# Ranking antibody variants against a putative pre-16S rRNA nuclease

The antibody Fv described here covered a patch of helices and neighbouring loops on the putative pre-16S rRNA nuclease of Pelagibacter ubique. This surface is mostly polar, with a few aliphatic side chains among the charged and hydrogen-bonding ones. All structures and binding effects below were computed, and none was measured.

Target sequence: MITIEDFKIKHTNKVRFIGLDLGSKRIGVSICDERQSIATPFKTINKTNTNELIDELKIIIKDNNIGGIIVGNPVNMDGSLGRSAQSVNDVASNISKSIDLPVILWDERLSTVGAFNLSSLLDVNVSKRVKTIDQNAAAFILQGAIDFLNN

Starting antibody: VH: EVQLVESGGGLVQPGGSLRLSCAASGFTFSSYFMNWVRQAPGKGLEWVGEIRNKAISYSTHYAESVKGRFTISRDDSKNSLYLQMNSLKTEDTAVYYCARGPEYILESGYYMDYFDPWGQGTTVTVSS VL: DIVMTQTPLSLSVTPGQPASISCKSSQSLLDSDGKTYLNWVLQKPGQSPQRLIYEVSKRFSGVPDRFSGSGSGTDFTLKISRVEAEDVGVYYCMQSIYHPTFGQGTKLEIK

Modelled complex:
Amino acid sequence: MITIEDFKIKHTNKVRFIGLDLGSKRIGVSICDERQSIATPFKTINKTNTNELIDELKIIIKDNNIGGIIVGNPVNMDGSLGRSAQSVNDVASNISKSIDLPVILWDERLSTVGAFNLSSLLDVNVSKRVKTIDQNAAAFILQGAIDFLNN
Amino acid sequence: EVQLVESGGGLVQPGGSLRLSCAASGFTFSSYFMNWVRQAPGKGLEWVGEIRNKAISYSTHYAESVKGRFTISRDDSKNSLYLQMNSLKTEDTAVYYCARGPEYILESGYYMDYFDPWGQGTTVTVSS
Amino acid sequence: DIVMTQTPLSLSVTPGQPASISCKSSQSLLDSDGKTYLNWVLQKPGQSPQRLIYEVSKRFSGVPDRFSGSGSGTDFTLKISRVEAEDVGVYYCMQSIYHPTFGQGTKLEIK
């Protein structure tokens, strides 16, 4: 895995990213366009273990020209890693070992700040994008990360 | 009856190696994180490490005091947990407990909490 | 590692009297899932440790209601309203928000 800061320096704008929400219920997947502007809900994965998740991710990656994976990191408000963040970090590490693409943990606290900063510049467009994000946590995570990468 | 039984303790010289086993019964072993916890003579409890279940590809985590020297493994087909201890030090002298952690499912998260049950323990003595 | 600090390290209590044990953590035990992962463990003389309290205040099955846990954030307390002879042992607080760590233990004895 690499940091979002290191990825910002190295990444290209001609591939799509996927976002993963490894929350307490279902595994949410989002995808962005090749310009990395808009994240949208993509699908839900119902797998009980990481190896089965990785197998499905490989299909998505091949079919959609994916060049990077953004994983939501549910860190605590004080920045510490709790039980939820620990399991997410372990799953992300296993994905990174098995998939030959950048895997980045995105601090979920930053998504609201990133969207707010962008809204100061693009009031109308941000309003529509916020409505799209409200329906899928994985899309919210990916949108925050690509907004950061494009700023 | 949910049960954990440790074995493999004994006397070993500093720098030596020892392998502990824990036999599990009465529950679905493969669903749970499994742990080693130790207690030095007259001292408190110290977490040694954890091996997770298949849902997180059997990831392992260790206390800093044992990193690089101890290796946790499991065999879900045998309902067994193992602790390989290398480069043993006198401060590794302790009773070693096998302890069941939570159940974890990737799409659902954690069930249960640490630790229930505990085994009866096996004694490791590291001395010249 | 999250450091767990217990006070006192030893208690001597007359039967029927209350007892109180404090536990402080070096960081908040509140997870992003809204739960606080603070546990109490009892080790009776000559026995393996056993679960007593989880999620700050929840008693495990078979634990008498004279045991109660409270606290939040970094500060927690175990209380025994009326100490009985069977309560003798060493009490540990333990966090499970991250890699588990234990307090030093509090030895409870009967006067």

Antibody residues carry H: for the heavy chain or L: for the light chain, and target residues have no prefix. Numbering is sequential along each chain. Each mutant was made from the current lead, initially the starting antibody, and compared with it.

1. In CDR-H2, H:Lys54 was changed to Leu and H:Ile56 to Ser. The lysine had rested against Asn49, while the isoleucine had touched Ser87, Asp90 and Val91 and hydrogen-bonded to Asn94 through its backbone. The prediction was a regression from the current lead. The mutant could not be placed reliably on the target, so its contacts are unknown. Serine may have offered the helix too little nonpolar surface, but the effects of the two changes cannot be separated.

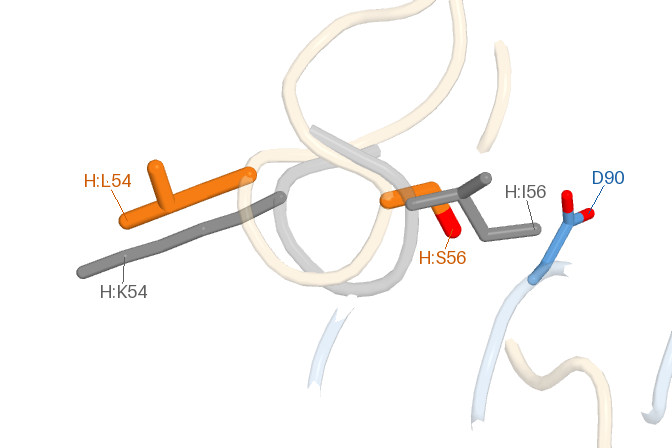
H:Lys54 to Leu and H:Ile56 to Ser with target Asp90, the old antibody laid onto the new pose; old side chains are gray, new ones orange and target residues blue. Here and below, any dashes link polar atoms that lie close in one sampled model; some don't hold up in repeat predictions, and the text doesn't count them.

2. H:Tyr110 to Val replaced a CDR-H3 ring that had lain against Arg83 and Ser87. Predicted binding went down, and no trustworthy pose emerged. The short, branched valine probably could not reach across the helical surface that the ring had covered.

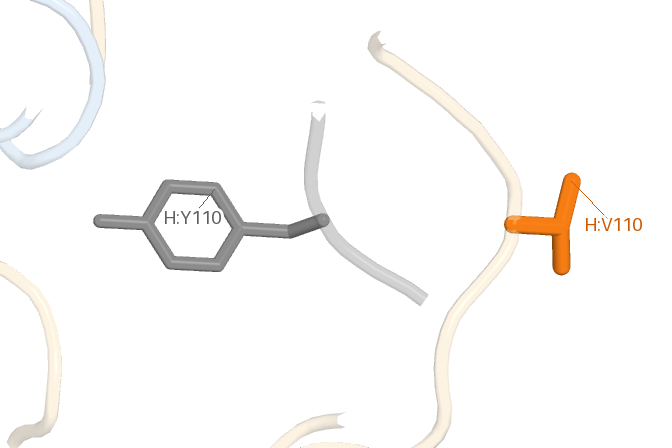
H:Tyr110 to Val, with the old antibody overlaid on the new pose and no target residue near enough to draw.

3. L:Asp31 to Tyr altered CDR-L1, where the aspartate had touched Gly82 and hydrogen-bonded to the backbone of Arg83 and Ser84 and to the Ser84 side chain. Carrying this change, the antibody was predicted to bind worse than the current lead. Its placement was uncertain. A small carboxylate suits the exposed backbone amides at the start of a helix, a role that a bulky, neutral ring presumably could not fill.

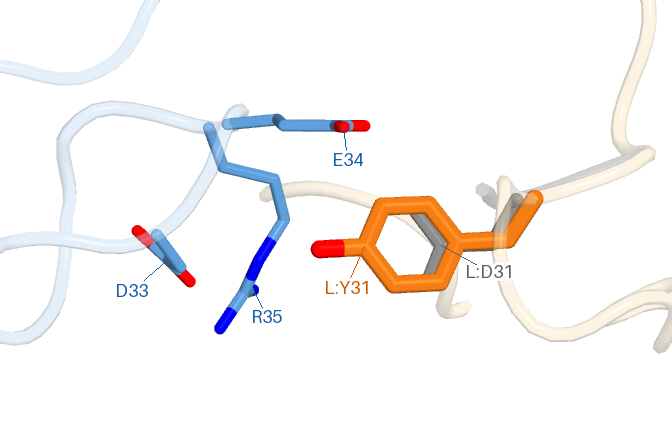
L:Asp31 to Tyr with target Asp33, Glu34 and Arg35, the old antibody overlaid on the new pose.

4. H:Ser59 to Thr was paired with H:Tyr110 to Trp. The serine had hydrogen-bonded to Asn94, and the tyrosine had covered Arg83 and Ser87. The modelled interaction benefited, and this mutant became the current lead. H:Thr59 kept the Asn94 bond and also touched Asp90. H:Trp110 lay across Arg83, Gln86 and Ser87, hydrogen-bonding to Ser87 and the Arg83 backbone. Among other shifts, H:Arg52 gained a bond to Gln86, and L:Asp31 lost its bonding to Ser84. The added methyl group and the broader ring plausibly fitted the helix more closely, though neither can be credited alone.

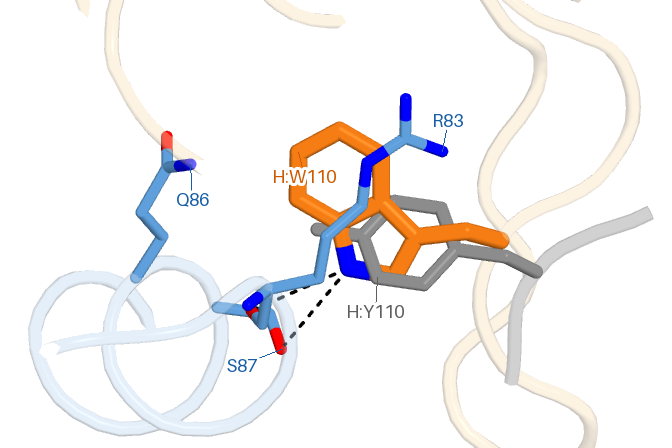
H:Tyr110 to Trp with target Arg83, Gln86 and Ser87.

5. H:Met112 to Ala shortened a CDR-H3 residue that had only grazed Arg83. The computed result was about level with the current lead, which was retained. Alanine likewise just brushed Arg83, while contacts elsewhere were both gained and lost. The methionine side chain apparently contributed little.

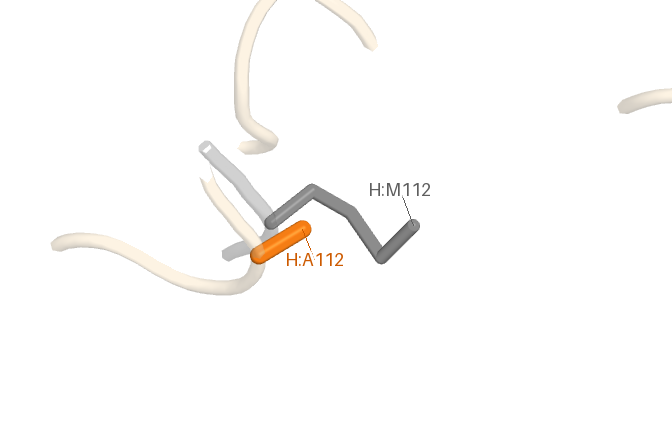
H:Met112 to Ala, with no target residue close enough to show.

6. H:Thr59 to Glu came with H:Trp110 to Tyr. The threonine had contacted Asp90 and Asn94, and the tryptophan had spanned Arg83, Gln86 and Ser87. Predicted binding fell steeply, leaving no dependable pose. Tyrosine had been accommodated in the starting antibody, so repulsion between the new glutamate and Asp90 is a reasonable suspect. Losing the larger ring may also have mattered.

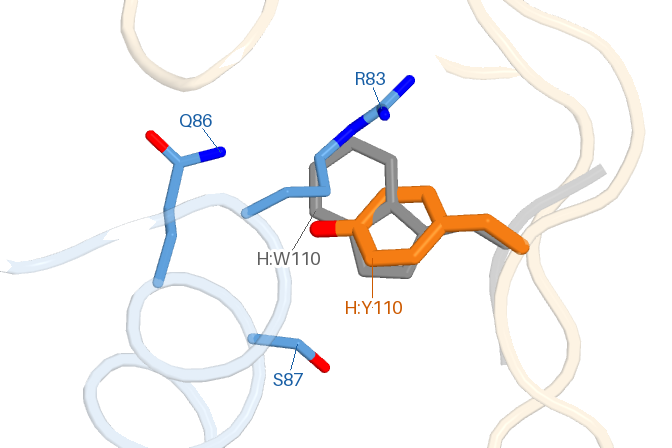
H:Trp110 to Tyr with target Arg83, Gln86 and Ser87.

7. L:Asp31 to Glu lengthened the side chain that had touched Gly82 and bonded to the Arg83 backbone. With glutamate, the antibody was expected to bind far worse than the current lead. New contacts could not be assigned with confidence. Since the charge was preserved, this result and the earlier tyrosine suggest that the site needed the particular reach of aspartate.

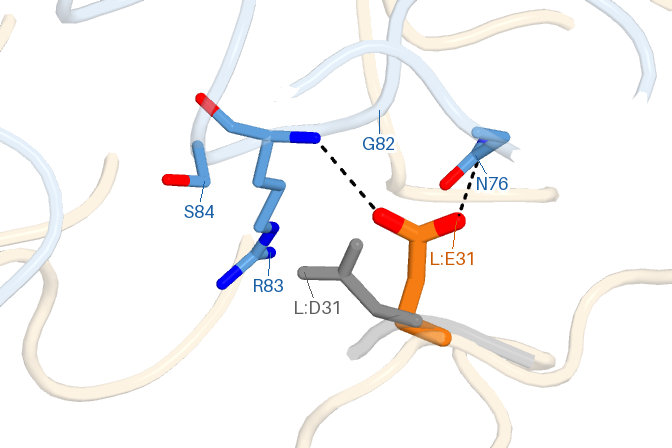
L:Asp31 to Glu with target Asn76, Gly82, Arg83 and Ser84.

8. H:Met112 to Trp put a large ring where methionine had made glancing contact with Arg83. The predicted interaction suffered slightly. The backbone of H:Trp112 hydrogen-bonded to Arg83 and L:Gln27 gained a bond to Ser80, but H:Glu107 lost its backbone pairing with Lys47. Accommodating the ring may have cost the loop a little more than the new bonds returned.

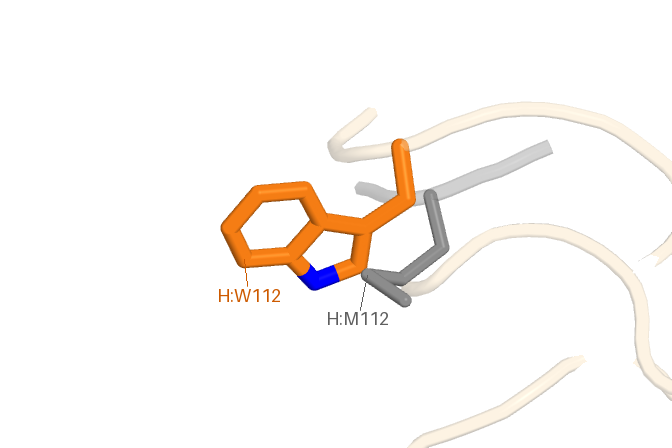
H:Met112 to Trp, with no target residue within drawing distance.

9. L:Tyr98 to Lys replaced a CDR-L3 ring that had leaned on Leu81 and Gln86. The calculation showed a large regression from the current lead, without a reliable binding geometry. Lysine probably made a poor substitute for the flat aromatic surface, and its positive charge may have been unwelcome in the vicinity of Arg83.

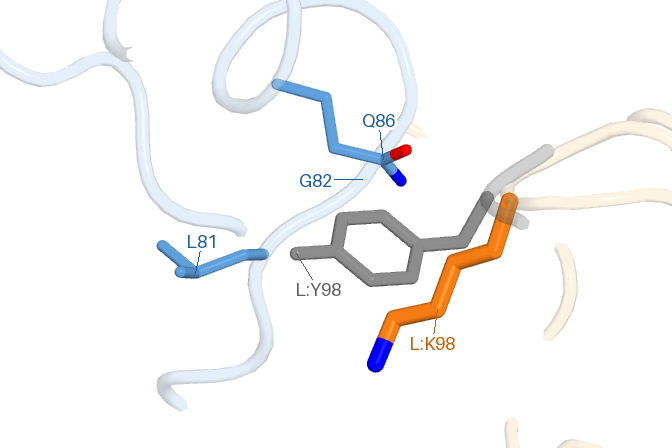
L:Tyr98 to Lys with target Leu81, Gly82 and Gln86.

10. H:Met112 to Gly removed the side chain from a residue that had scarcely reached Arg83. Predicted binding went up, making this the current lead. The glycine backbone hydrogen-bonded to Arg83. That bond alone cannot explain the gain, because tryptophan had also made it, whereas alanine had neither made it nor helped. Glycine's conformational freedom may have allowed the bond without the cost of housing a large side chain.

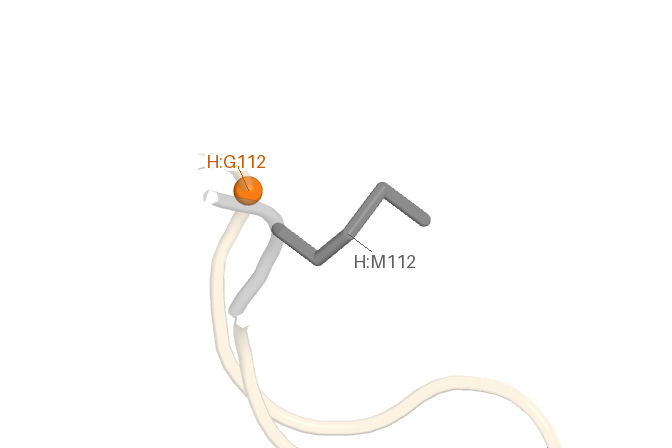
H:Met112 to Gly, with no target residue near enough to appear.

11. H:Ile56 to Phe was combined with H:Asp113 to Tyr. The isoleucine had sat against Ser87, Asp90 and Val91, and the CDR-H3 aspartate had formed a salt bridge with Arg83. Carrying both changes, the antibody was predicted to bind far worse than the current lead, and its pose was unresolved. Tyrosine cannot supply the charge for that bridge, and phenylalanine may have crowded the helix. Either could have been responsible.

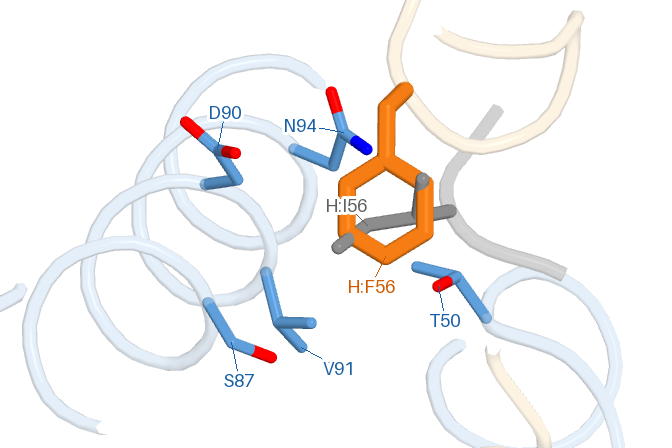
H:Ile56 to Phe with target Thr50, Ser87, Asp90, Val91 and Asn94.

12. H:Ile56 to His accompanied H:Leu106 to His. The isoleucine had met the helix around Asp90, while the CDR-H3 leucine had nestled among Ile27, Lys47, Thr48, Asn49, Leu53 and Val91. The computed interaction suffered badly, and no credible placement was found. A polar imidazole would probably sit poorly among the leucine's aliphatic neighbours, although neither histidine was tested alone.

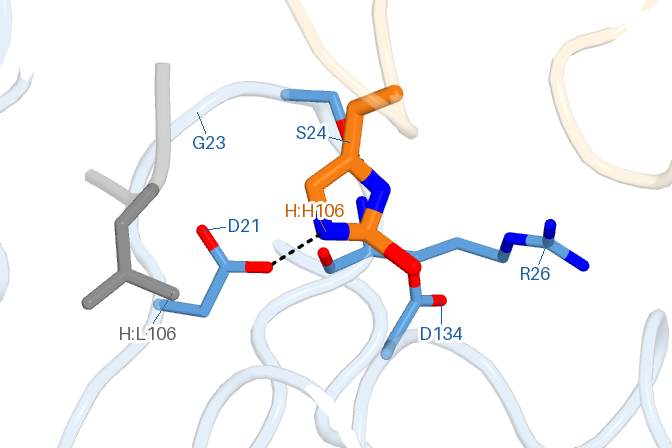
H:Leu106 to His with target Asp21, Gly23, Ser24, Arg26 and Asp134, the old antibody overlaid on the new pose.

13. H:Ile56 to Leu was made together with H:Glu107 to Gly. The isoleucine had contacted Ser87, Asp90, Val91 and Asn94, and the CDR-H3 glutamate had touched Asn46 and bonded to the Lys47 backbone. The prediction was an improvement on the current lead, which this mutant replaced. H:Leu56 touched only Ser87, while H:Gly107 formed backbone-to-backbone hydrogen bonds with Lys25 and Arg26. Nearby, H:Ser57 gained a bond to Asn51, and H:Leu106 lost contact with Lys47 and Val91. Glycine may have let CDR-H3 settle against the target loop while leucine kept its own position aliphatic, but the gain belongs to the pair.

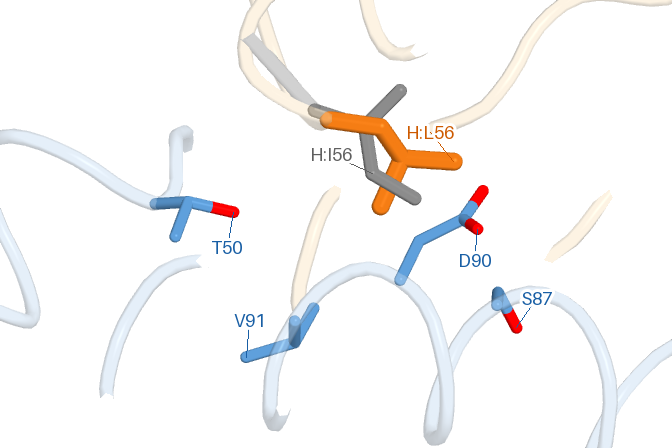
H:Ile56 to Leu with target Thr50, Ser87, Asp90 and Val91.

14. H:Trp110 to Gly was paired with L:Asp31 to Tyr. The tryptophan had covered Arg83, Gln86 and Ser87, and the aspartate had touched Gly82 and bonded to Asn76 and the Arg83 backbone. Predicted binding dropped sharply, and the model gave no secure pose. Both changes plausibly hurt, since glycine offers even less surface than the valine of mutant 2, and L:Tyr31 had been unfavorable alone in mutant 3.

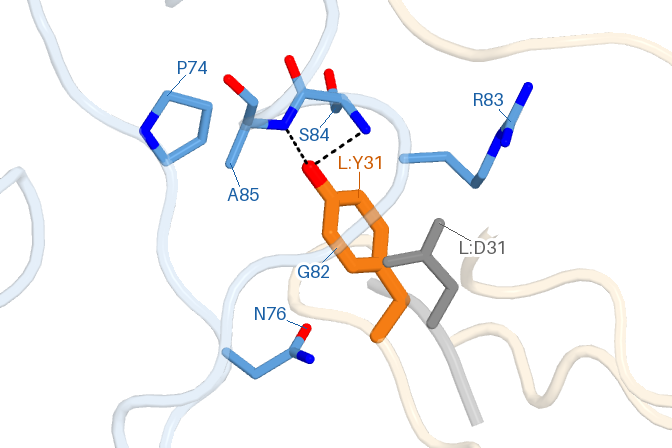
L:Asp31 to Tyr with target Pro74, Asn76, Gly82, Arg83, Ser84 and Ala85.

Mutant 13 ranked highest overall, with a confidently modelled interface and predicted binding far better than that of the starting antibody. It carried H:Ile56 to Leu, H:Ser59 to Thr, H:Glu107 to Gly, H:Tyr110 to Trp and H:Met112 to Gly.

Final antibody: VH: EVQLVESGGGLVQPGGSLRLSCAASGFTFSSYFMNWVRQAPGKGLEWVGEIRNKALSYTTHYAESVKGRFTISRDDSKNSLYLQMNSLKTEDTAVYYCARGPEYILGSGWYGDYFDPWGQGTTVTVSS VL: DIVMTQTPLSLSVTPGQPASISCKSSQSLLDSDGKTYLNWVLQKPGQSPQRLIYEVSKRFSGVPDRFSGSGSGTDFTLKISRVEAEDVGVYYCMQSIYHPTFGQGTKLEIK

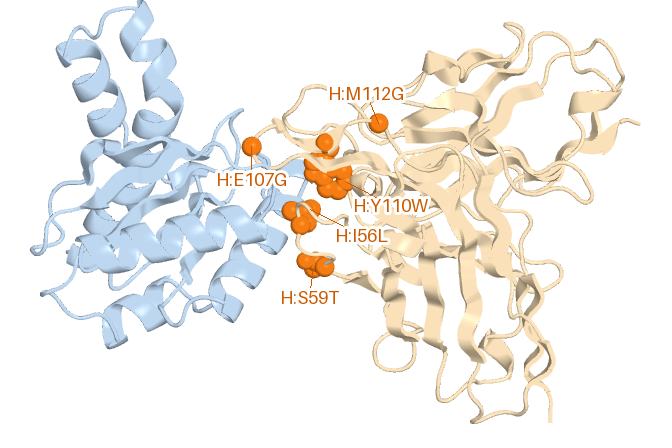
The final complex, with the target pale blue, the antibody pale orange and side chains that differ from the start as orange spheres.

For this target, the predictions favor a binder that surrounds Arg83 and follows its helix toward Asn94. That means a broad aromatic residue such as H:Trp110 across the helix, the short carboxylate of L:Asp31 at its start, and the ring of L:Tyr98 against Leu81 and Gln86. The best model also kept salt bridges from H:Asp113 to Arg83 and from H:Arg52 to Asp90, the small, polar H:Thr59 beside Asn94, and the aliphatic H:Leu56 and H:Leu106, though none of these was tested in isolation. Glycine is favored where the CDR-H3 backbone does the bonding, as with H:Gly112 and possibly H:Gly107. The predictions argue against shrinking H:Trp110, enlarging L:Asp31 or replacing L:Tyr98 with lysine and, more tentatively, against an acid beside Asp90 or rings at the aliphatic positions.